The target is ubiquitin-related modifier 1 homolog from Euphyllophyta.

Target sequence: MQLTLEFGGGLELLCDSVKSHNINVDPQDGEKQLTMKNLLSWVRTNVIKERPEMFMKGDSVRPGVLVLVNDTDWELSGQLETVLEEKDNVVFISTLHGG

Starting antibody Fv, numbered sequentially along each chain: VH: EVQLVESGGGLVQPGGSLRLSCAASGFFFRHSVMNWVRQAPGKGLEWVGEIGLKNLGGTTHYAESVKGRFTISRDDSKNSLYLQMNSLKTEDTAVYYCARELVIPFGGDSAQRTFDPWGQGTTVTVSS VL: DIVMTQTPLSLSVTPGQPASISCKSSQSLVDSIFGRNLNWVLQKPGQSPQRLIYEASIRASGVPDRFSGSGSGTDFTLKISRVEAEDVGVYYCMQTLGLPTFGQGTKLEIK

Predicted starting complex, target first:
């Protein structure tokens, strides 16, 4: 599954100031769908170059990180349970508001 | 390369209007809170105002000295920030800078606001 | 508005000697969520402002380690351990706890 990741508000500093990433991530064996929880685990391991605790807390993003899927707040699609589709655009933005 | 370029400065009489622009490149402008800061001749820096993300309502805030006279807007499709200045006064004479706001995580749940980069500035002179 | 007061307003320093700039705020800049809401900004002659230090003590990328920030509460200090010619300019403290405000600036010159 091909996705585009965007980082903003200063989060790009955690990945060598690369703000946009074209990635290929597949569902795990036995799963038919890729969820945001799966994607976040993959991003932590494969994209974040330093200080991952400044991006994630537990299995989710830390407070103050806005998460958009195709310009829509992930809260409207189920947060960690959001199902991702081919060529989705996923955006992570550091903000002052924790939500 | 992250870059901000201001334009639209000039000479204007008191009571007049002027519109400043700030062109952004090298970052996702639509994901950044943007600020205007000014510097009167021979004086220090003074914050003018800010505009937030469209996704969070595009909220603006202004310094008391300009509230009601200045309006900040943005056009994310053009990567452009604007400052509409009305009812200009001689004390509005300054170099006007735009600045990108970053919210940098620094441990735990904490994050820190800072301005980076700043533009080169555009000069506004309000004189009769 | 949070008032920021810098001292001194001007410094003249022999190259290789240390410099120290004080910044005091009208209220504490420490927040349990955001830490110390104090930045240092440098404006070199004929240039636009540039970020120097954030969170009171964290140097921005590319800032030499001869620059250090310290302090908490209402009292903050910027130190330059050995002043060099390229350090000439005006140094501003800026708070970001509320609507941003700046100190008056401290002009650093070489003797």
């Amino acid at each position: 599954m091909q996705l585009t990741l965007e980082f903003g508000g200063g989060l790009e500093l955690l990945c060598d100031s690369v703000k946009s990433h074209n990635i290929n991530v597949d569902p795990q064996d036995g799963e038919k769908q890729l969820t945001m929880k799966n994607l976040l685990s993959w991003v932590r391991t494969n994209v974040i170059k330093e200080r991952p605790e400044m991006f994630m807390k537990g299995d989710s993003v830390r407070p103050g990180v806005l998460v958009l899927v195709n310009d829509t707040d992930w809260e409207l699609s189920g947060q960690l349970e959001t199902v991702l589709e081919e060529k989705d655009n996923v955006v992570f933005i550091s903000t002052l508001h924790g939500g | 390369e992250v870059q901000l370029v201001e334009s639209g400065g000039g000479l204007v009489q008191p009571g007049g209007s002027l519109r400043l622009s700030c062109a952004a490149s090298g970052f996702f402008f639509r994901h950044s809170v943007m600020n205007w800061v000014r510097q009167a001749p021979g004086k220090g820096l003074e914050w003018v105002g800010e505009i937030g993300l469209k996704n969070l309502g595009g909220t603006t805030h202004y310094a008391e000295s300009v509230k009601g006279r200045f309006t900040i807007s943005r056009d994310d499709s053009k990567n452009s920030l604007y400052l509409q200045m009305n009812s200009l006064k001689t004390e509005d004479t300054a170099v006007y800078y735009c600045a990108r706001e970053l919210v940098i995580p620094f441990g735990g749940d904490s994050a820190q606001r800072t301005f980076d980069p700043w533009g080169q500035g555009t000069t506004v002179t309000v004189s009769s | 508005d949070i008032v920021m007061t810098q001292t001194p307003l001007s410094l003249s320093v022999t190259p290789g000697q240390p410099a120290s700039i004080s910044c005091k705020s009208s209220q504490s800049l420490v927040d349990s969520i955001f830490g110390r809401n104090l930045n240092w900004v440098l404006q070199k002659p004929g240039q636009s402002p540039q970020r120097l230090i954030y969170e009171a003590s964290i140097r921005a990328s590319g800032v030499p380690d001869r620059f250090s920030g310290s302090g908490s509460g209402t009292d903050f200090t910027l130190k330059i351990s050995r002043v060099e010619a390229e350090d000439v300019g005006v140094y501003y403290c800026m708070q970001t706890l509320g609507l941003p405000t700046f100190g008056q600036g401290t002009k650093l010159e070489i003797k």

All structures and binding effects described here are computed predictions, and none has been measured in an experiment.

## Heavy L102S

What happens when heavy L102S puts a small polar side chain in CDR-H3?

Predicted affinity falls. Neither this variant nor the starting design can be placed reliably on the target, so contacts cannot explain the loss. The start remains the reference, meaning the best design so far, on which each new variant is built.

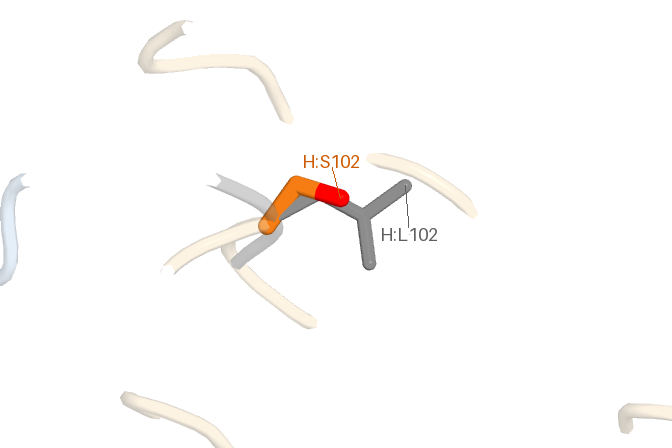
Heavy L102S, with the old binder laid onto the new pose, the old side chain gray and the new one orange; target residues, blue in these close-ups, are too distant to appear. Only one of the repeated predictions is pictured each time, with dashes for its possible hydrogen bonds; the discussion ignores those that don't recur across predictions.

## Light F34L

Does it matter if light F34L trades an aromatic ring in CDR-L1 for a branched aliphatic group?

Predicted binding is essentially unchanged. The position stays hydrophobic, and the binding mode is uncertain with either residue. The reference keeps light F34.

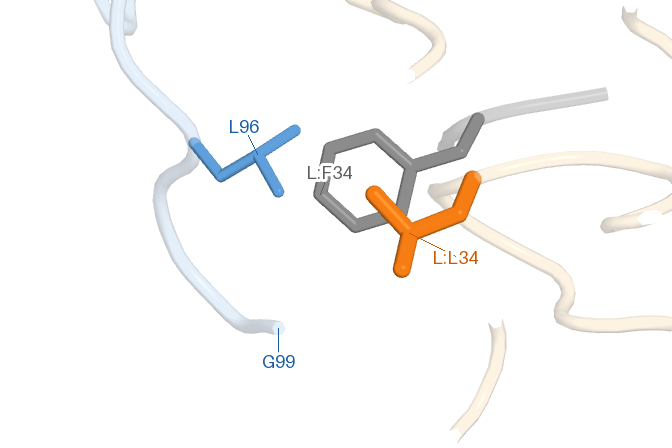
Light F34L beside target L96 and G99.

## Heavy L56Y

How does CDR-H2 take the larger, aromatic side chain of heavy L56Y?

Computed binding goes down, and leucine stays. Tyrosine adds bulk and a hydroxyl, but without a dependable pose before or after, neither feature can be singled out.

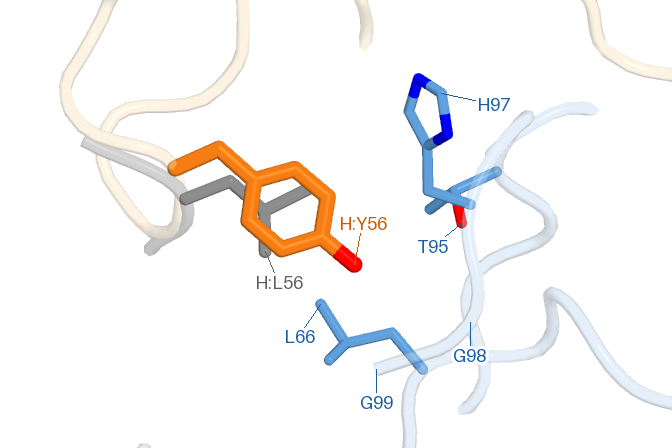
Heavy L56Y with target L66, T95, H97, G98 and G99.

## Heavy F28Q

What follows when heavy F28Q exchanges a ring in CDR-H1 for a polar amide?

The variant is a poorer predicted binder and is set aside. Losing hydrophobic surface may be the cost, although both complexes are too uncertain to show it.

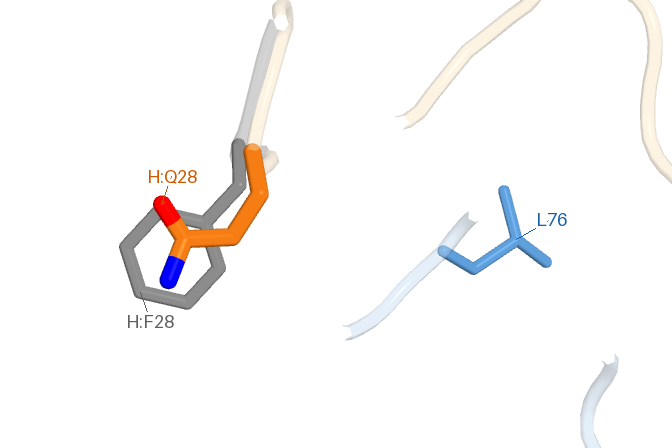
Heavy F28Q near target L76, with the old binder laid onto the new pose.

## Heavy L102V

What does heavy L102V do by shortening this CDR-H3 side chain while keeping it hydrophobic?

Predicted binding is reduced, and heavy L102 stays. There is still no trustworthy pose to inspect. Since valine and serine both fall short, leucine's length or shape may matter as well as its hydrophobicity.

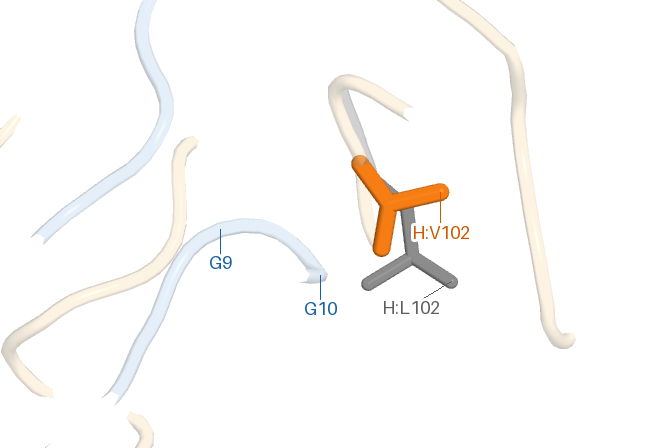
Heavy L102V beside target G9 and G10.

## Heavy G107P

How does the design respond when heavy G107P puts proline in place of a flexible CDR-H3 glycine?

Predicted affinity rises. The antibody now takes a well-defined position on the target, with heavy P107 resting against target M54. Proline restricts the backbone and offers a nonpolar ring to the methionine, so it may both organize the loop and supply a contact. This variant becomes the reference.

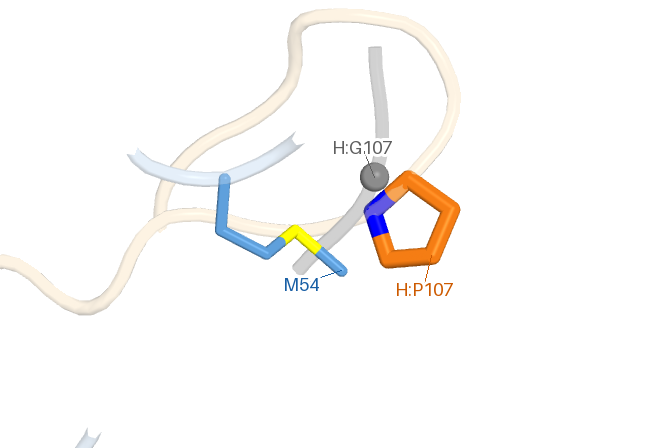
Heavy G107P next to target M54.

## Light F34Y

What is the effect of the hydroxyl that light F34Y adds to CDR-L1?

Computed binding stays about level. Light F34 lies against target L96, and tyrosine keeps that contact while adding a hydrogen bond to the same residue's backbone. Elsewhere, heavy L56 loses contact with target T95, and heavy I104 with target L13. The gain and the losses may cancel, and the replacement is not carried forward.

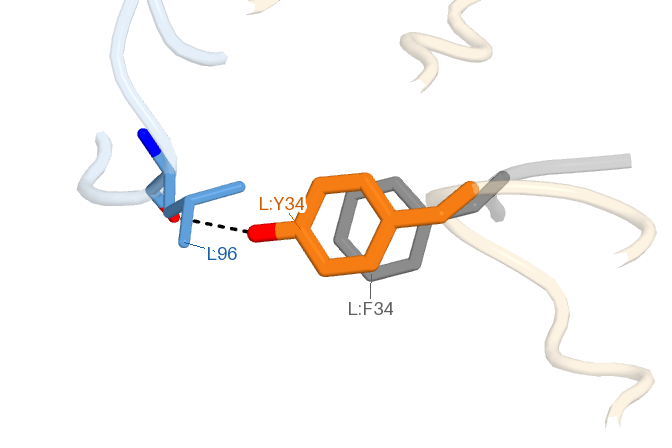
Light F34Y beside target L96.

## Heavy L102S with P107 present

How does heavy L102S fare now that CDR-H3 carries the new proline?

Predicted affinity falls steeply. In the reference, heavy L102 only grazes target G9, G10 and E12, yet with serine the complex loses its defined pose. Such light contact hardly explains so large an effect. Leucine may instead support the shape of the loop, which would also fit the earlier serine and valine results. It is retained.

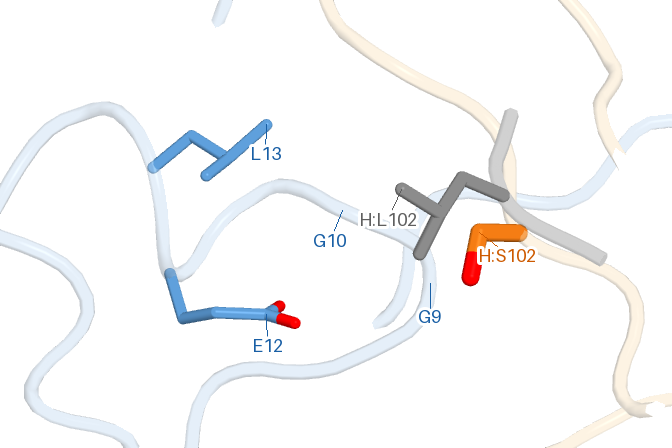
Heavy L102S with target G9, G10, E12 and L13.

## Heavy H31F

What comes of swapping a polar ring in CDR-H1 for a nonpolar one through heavy H31F?

The modelled interface deteriorates. Heavy H31 forms a hydrogen bond with target E6 and sits against the target's strand residues V91 and I93, whereas the variant has no reliable placement. Phenylalanine could suit the hydrophobic pair, but its ring cannot hydrogen-bond to the glutamate, which suggests that the site uses both sides of histidine's character. The reference keeps histidine.

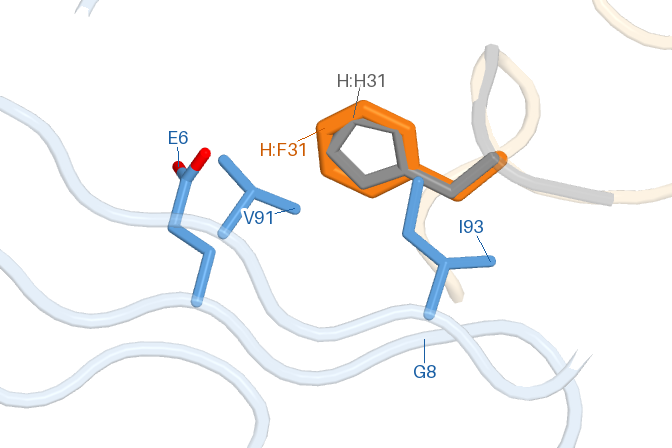
Heavy H31F among target E6, G8, V91 and I93.

## Heavy P107V

What happens when heavy P107V puts a hydrophobic residue of similar size at this CDR-H3 position?

Computed binding goes down sharply. Proline leans on target M54, but with valine the binding mode becomes uncertain again. Neither flexible glycine nor hydrophobic valine matches proline, so its ring and constrained backbone probably count for more than nonpolar surface alone. Heavy P107 stays.

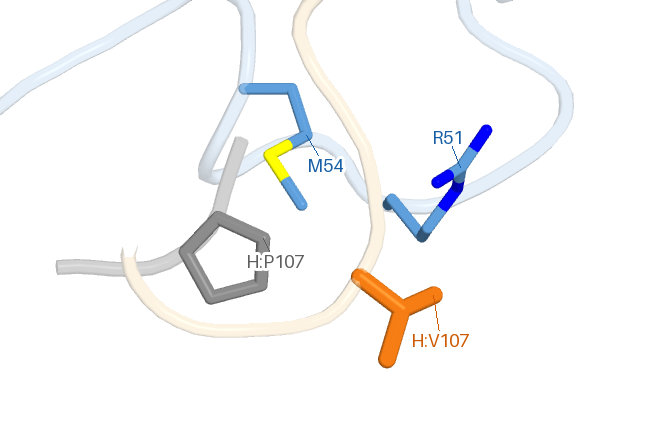
Heavy P107V near target R51 and M54, with the variant laid onto the earlier design's pose.

## Heavy S32Y

How does heavy S32Y, a large increase in side-chain size within CDR-H1, affect the design?

The variant is a far better predicted binder. Serine makes no consistent contact with the target, while tyrosine lies over target G8 and G9 and hydrogen-bonds to target E12. Glycines leave the backbone accessible, which plausibly suits a flat ring with a polar tip.

Contacts also appear between heavy N55 and target L68, and between heavy L56 and target H97, although heavy R100 gives up its salt bridge to target E12. The reference now carries heavy S32Y/G107P.

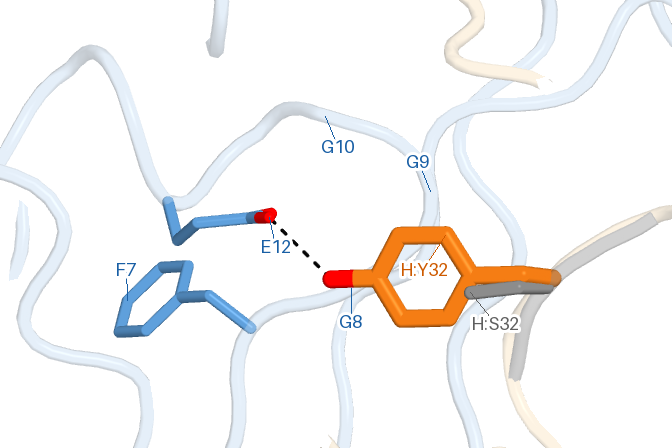
Heavy S32Y with target F7, G8, G9, G10 and E12.

## Heavy S110H

What results when heavy S110H brings an imidazole ring into CDR-H3?

Predicted binding is greatly reduced. Heavy S110 uses its backbone to hydrogen-bond with target R62, whereas histidine merely brushes target M54. Neighbouring heavy D109 loses both its salt bridge to target K57 and its contact with target P63, and heavy L56 parts from target H97.

New packing of heavy H31 against target E6 and G8, and of heavy P107 against target R51, does not compensate. The larger residue probably disturbs this stretch of the loop, and serine is kept.

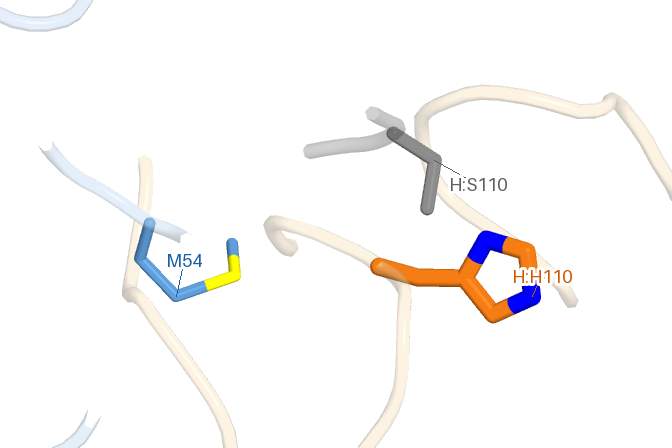
Heavy S110H near target M54, with the old binder laid onto the new pose.

## Heavy L56E

How does the complex respond to the negative charge that heavy L56E places in CDR-H2?

The modelled interface deteriorates severely. Leucine nestles against target L66, T95 and H97, but glutamate finds no lasting partner. The pose shifts, and heavy F106 loses its backbone hydrogen bond to target R62 while heavy D109 leaves target P63. A carboxylate is costly to remove from water and probably suits this partly hydrophobic patch poorly. The reference is unchanged.

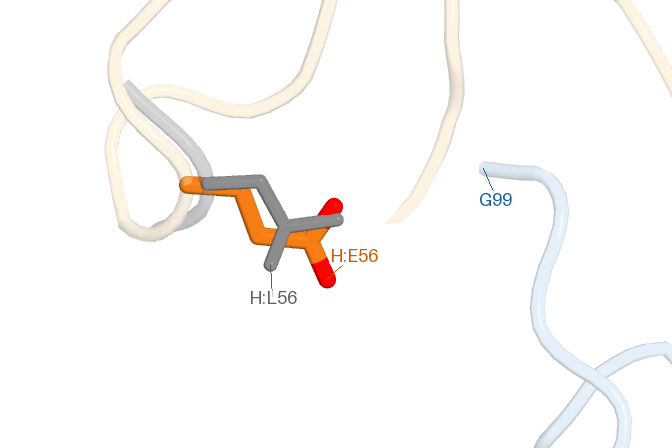
Heavy L56E near target G99, with the old binder laid onto the new pose.

## Heavy N55V

What does heavy N55V do by turning a CDR-H2 amide into a small hydrophobic group?

Computed binding goes up. Both residues touch target L68, so the likely gain is a better chemical match, with valine presenting hydrocarbon to the leucine where asparagine presents a polar group. The improvement comes even though heavy L56 loses contact with target T95. Heavy S32Y/N55V/G107P becomes the reference.

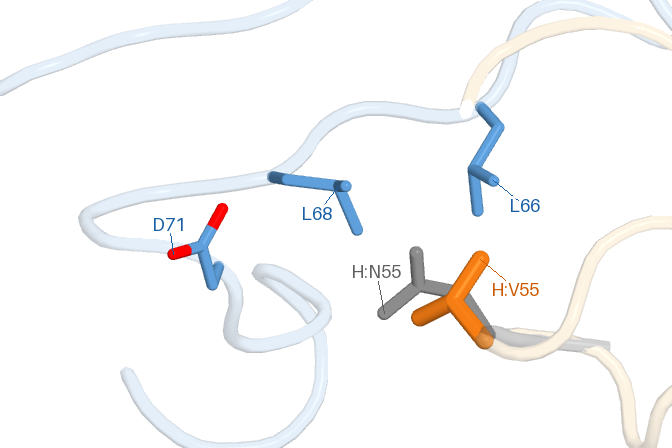
Heavy N55V with target L66, L68 and D71.

## Heavy R113D

What follows from reversing a charge in CDR-H3 with heavy R113D?

Predicted affinity falls. Aspartate, like arginine, contacts target L96, and light F34 gains a contact there too. However, heavy P105 separates from target S94, and heavy D109 from target P63. No salt bridge to the target is lost, so the shorter, acidic side chain may act indirectly by altering how the loop sits. Arginine remains.

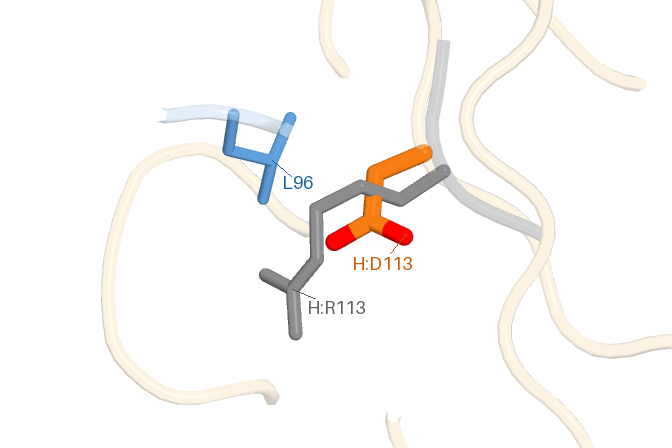
Heavy R113D beside target L96.

## Heavy P105T

How does the design fare when heavy P105T exchanges a CDR-H3 proline for threonine?

It becomes a much poorer predicted binder. Proline fits against target M54 and S94, while threonine instead hydrogen-bonds to the backbone of target M54. Along the loop, heavy I104 loses its packing with target L13, heavy D109 its packing with target K57, and heavy S110 its backbone hydrogen bond to target R62. These scattered losses suggest that proline holds its neighbours in position, and the reference retains it.

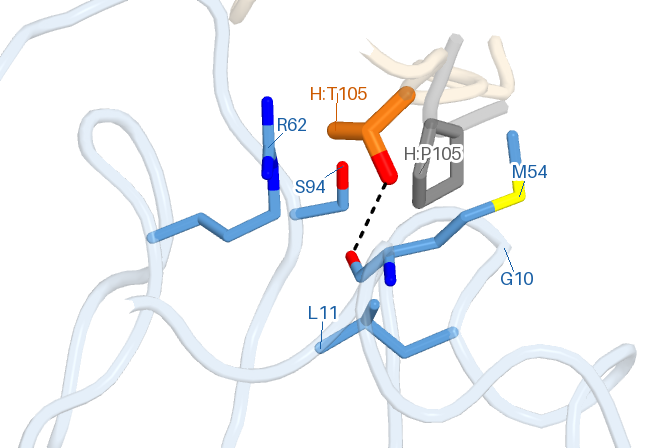
Heavy P105T among target G10, L11, M54, R62 and S94.

## Heavy G26E

What is the effect of giving a CDR-H1 glycine an acidic side chain through heavy G26E?

Predicted binding is about the same. The glycine backbone hydrogen-bonds to target K19, whereas glutamate only skims that lysine and forms no salt bridge despite the opposite charges. Heavy P105 gains a contact with target L11, which may offset the lost bond. The replacement is not adopted.

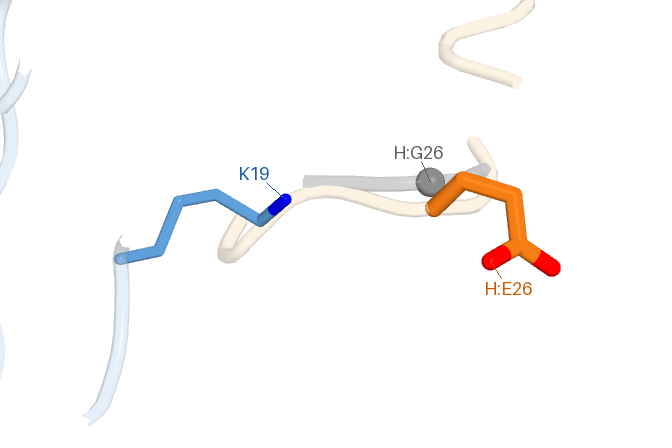
Heavy G26E next to target K19.

## What the target wants from a binder

The best design in the series carries heavy S32Y/N55V/G107P with an unchanged light chain. It is a far better predicted binder than the start, and its interface is modelled with confidence.

Final sequence: VH: EVQLVESGGGLVQPGGSLRLSCAASGFFFRHYVMNWVRQAPGKGLEWVGEIGLKVLGGTTHYAESVKGRFTISRDDSKNSLYLQMNSLKTEDTAVYYCARELVIPFPGDSAQRTFDPWGQGTTVTVSS VL: DIVMTQTPLSLSVTPGQPASISCKSSQSLVDSIFGRNLNWVLQKPGQSPQRLIYEASIRASGVPDRFSGSGSGTDFTLKISRVEAEDVGVYYCMQTLGLPTFGQGTKLEIK

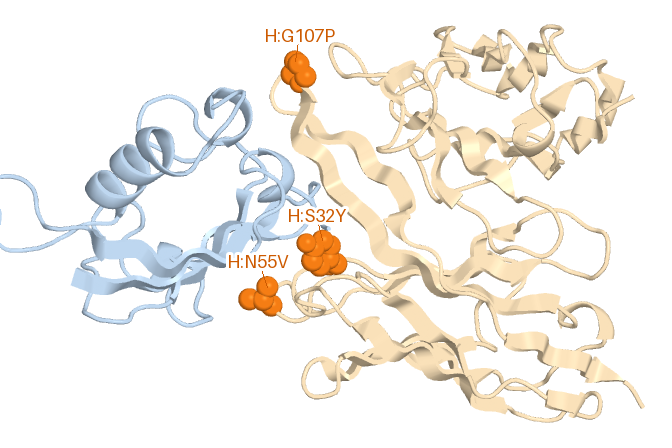
The whole final complex, with the target pale blue, the binder pale orange and the side chains of heavy S32Y/N55V/G107P as orange spheres.

The predictions favor an interface carried by the heavy chain. In CDR-H1, they favor tyrosine at heavy 32 to cover target G8 and G9 and reach target E12, and histidine at heavy 31 to combine a hydrogen bond to target E6 with packing against target V91 and I93. Heavy R30 adds a salt bridge to target E6, and heavy F28 lays its ring against target E6, K19 and S20.

In CDR-H2, the preference is for aliphatic side chains, with heavy L53, V55 and L56 meeting target I93, L68 and L66, respectively.

In CDR-H3, shape appears central. The predictions favor prolines at heavy 105 and 107 against target M54, leucine at heavy 102, a small serine at heavy 110 and arginine at heavy 113. In this arrangement, the backbone of heavy V103 bonds to target G9 and S94, and those of heavy F106 and S110 to target R62. Heavy I104 meets target L13, and acidic heavy D109 pairs with target K57.

The models argue against replacing either proline, shrinking heavy L102, putting a bulky ring at heavy 110 or reversing the charge at heavy 113. They also disfavor glutamine at heavy 28, phenylalanine at heavy 31, and glutamate or tyrosine at heavy 56. The replacements tried at light 34 and heavy 26 make little difference. A new hydrogen bond alone does not ensure higher predicted affinity, so each replacement is best judged together with what happens to the contacts around it.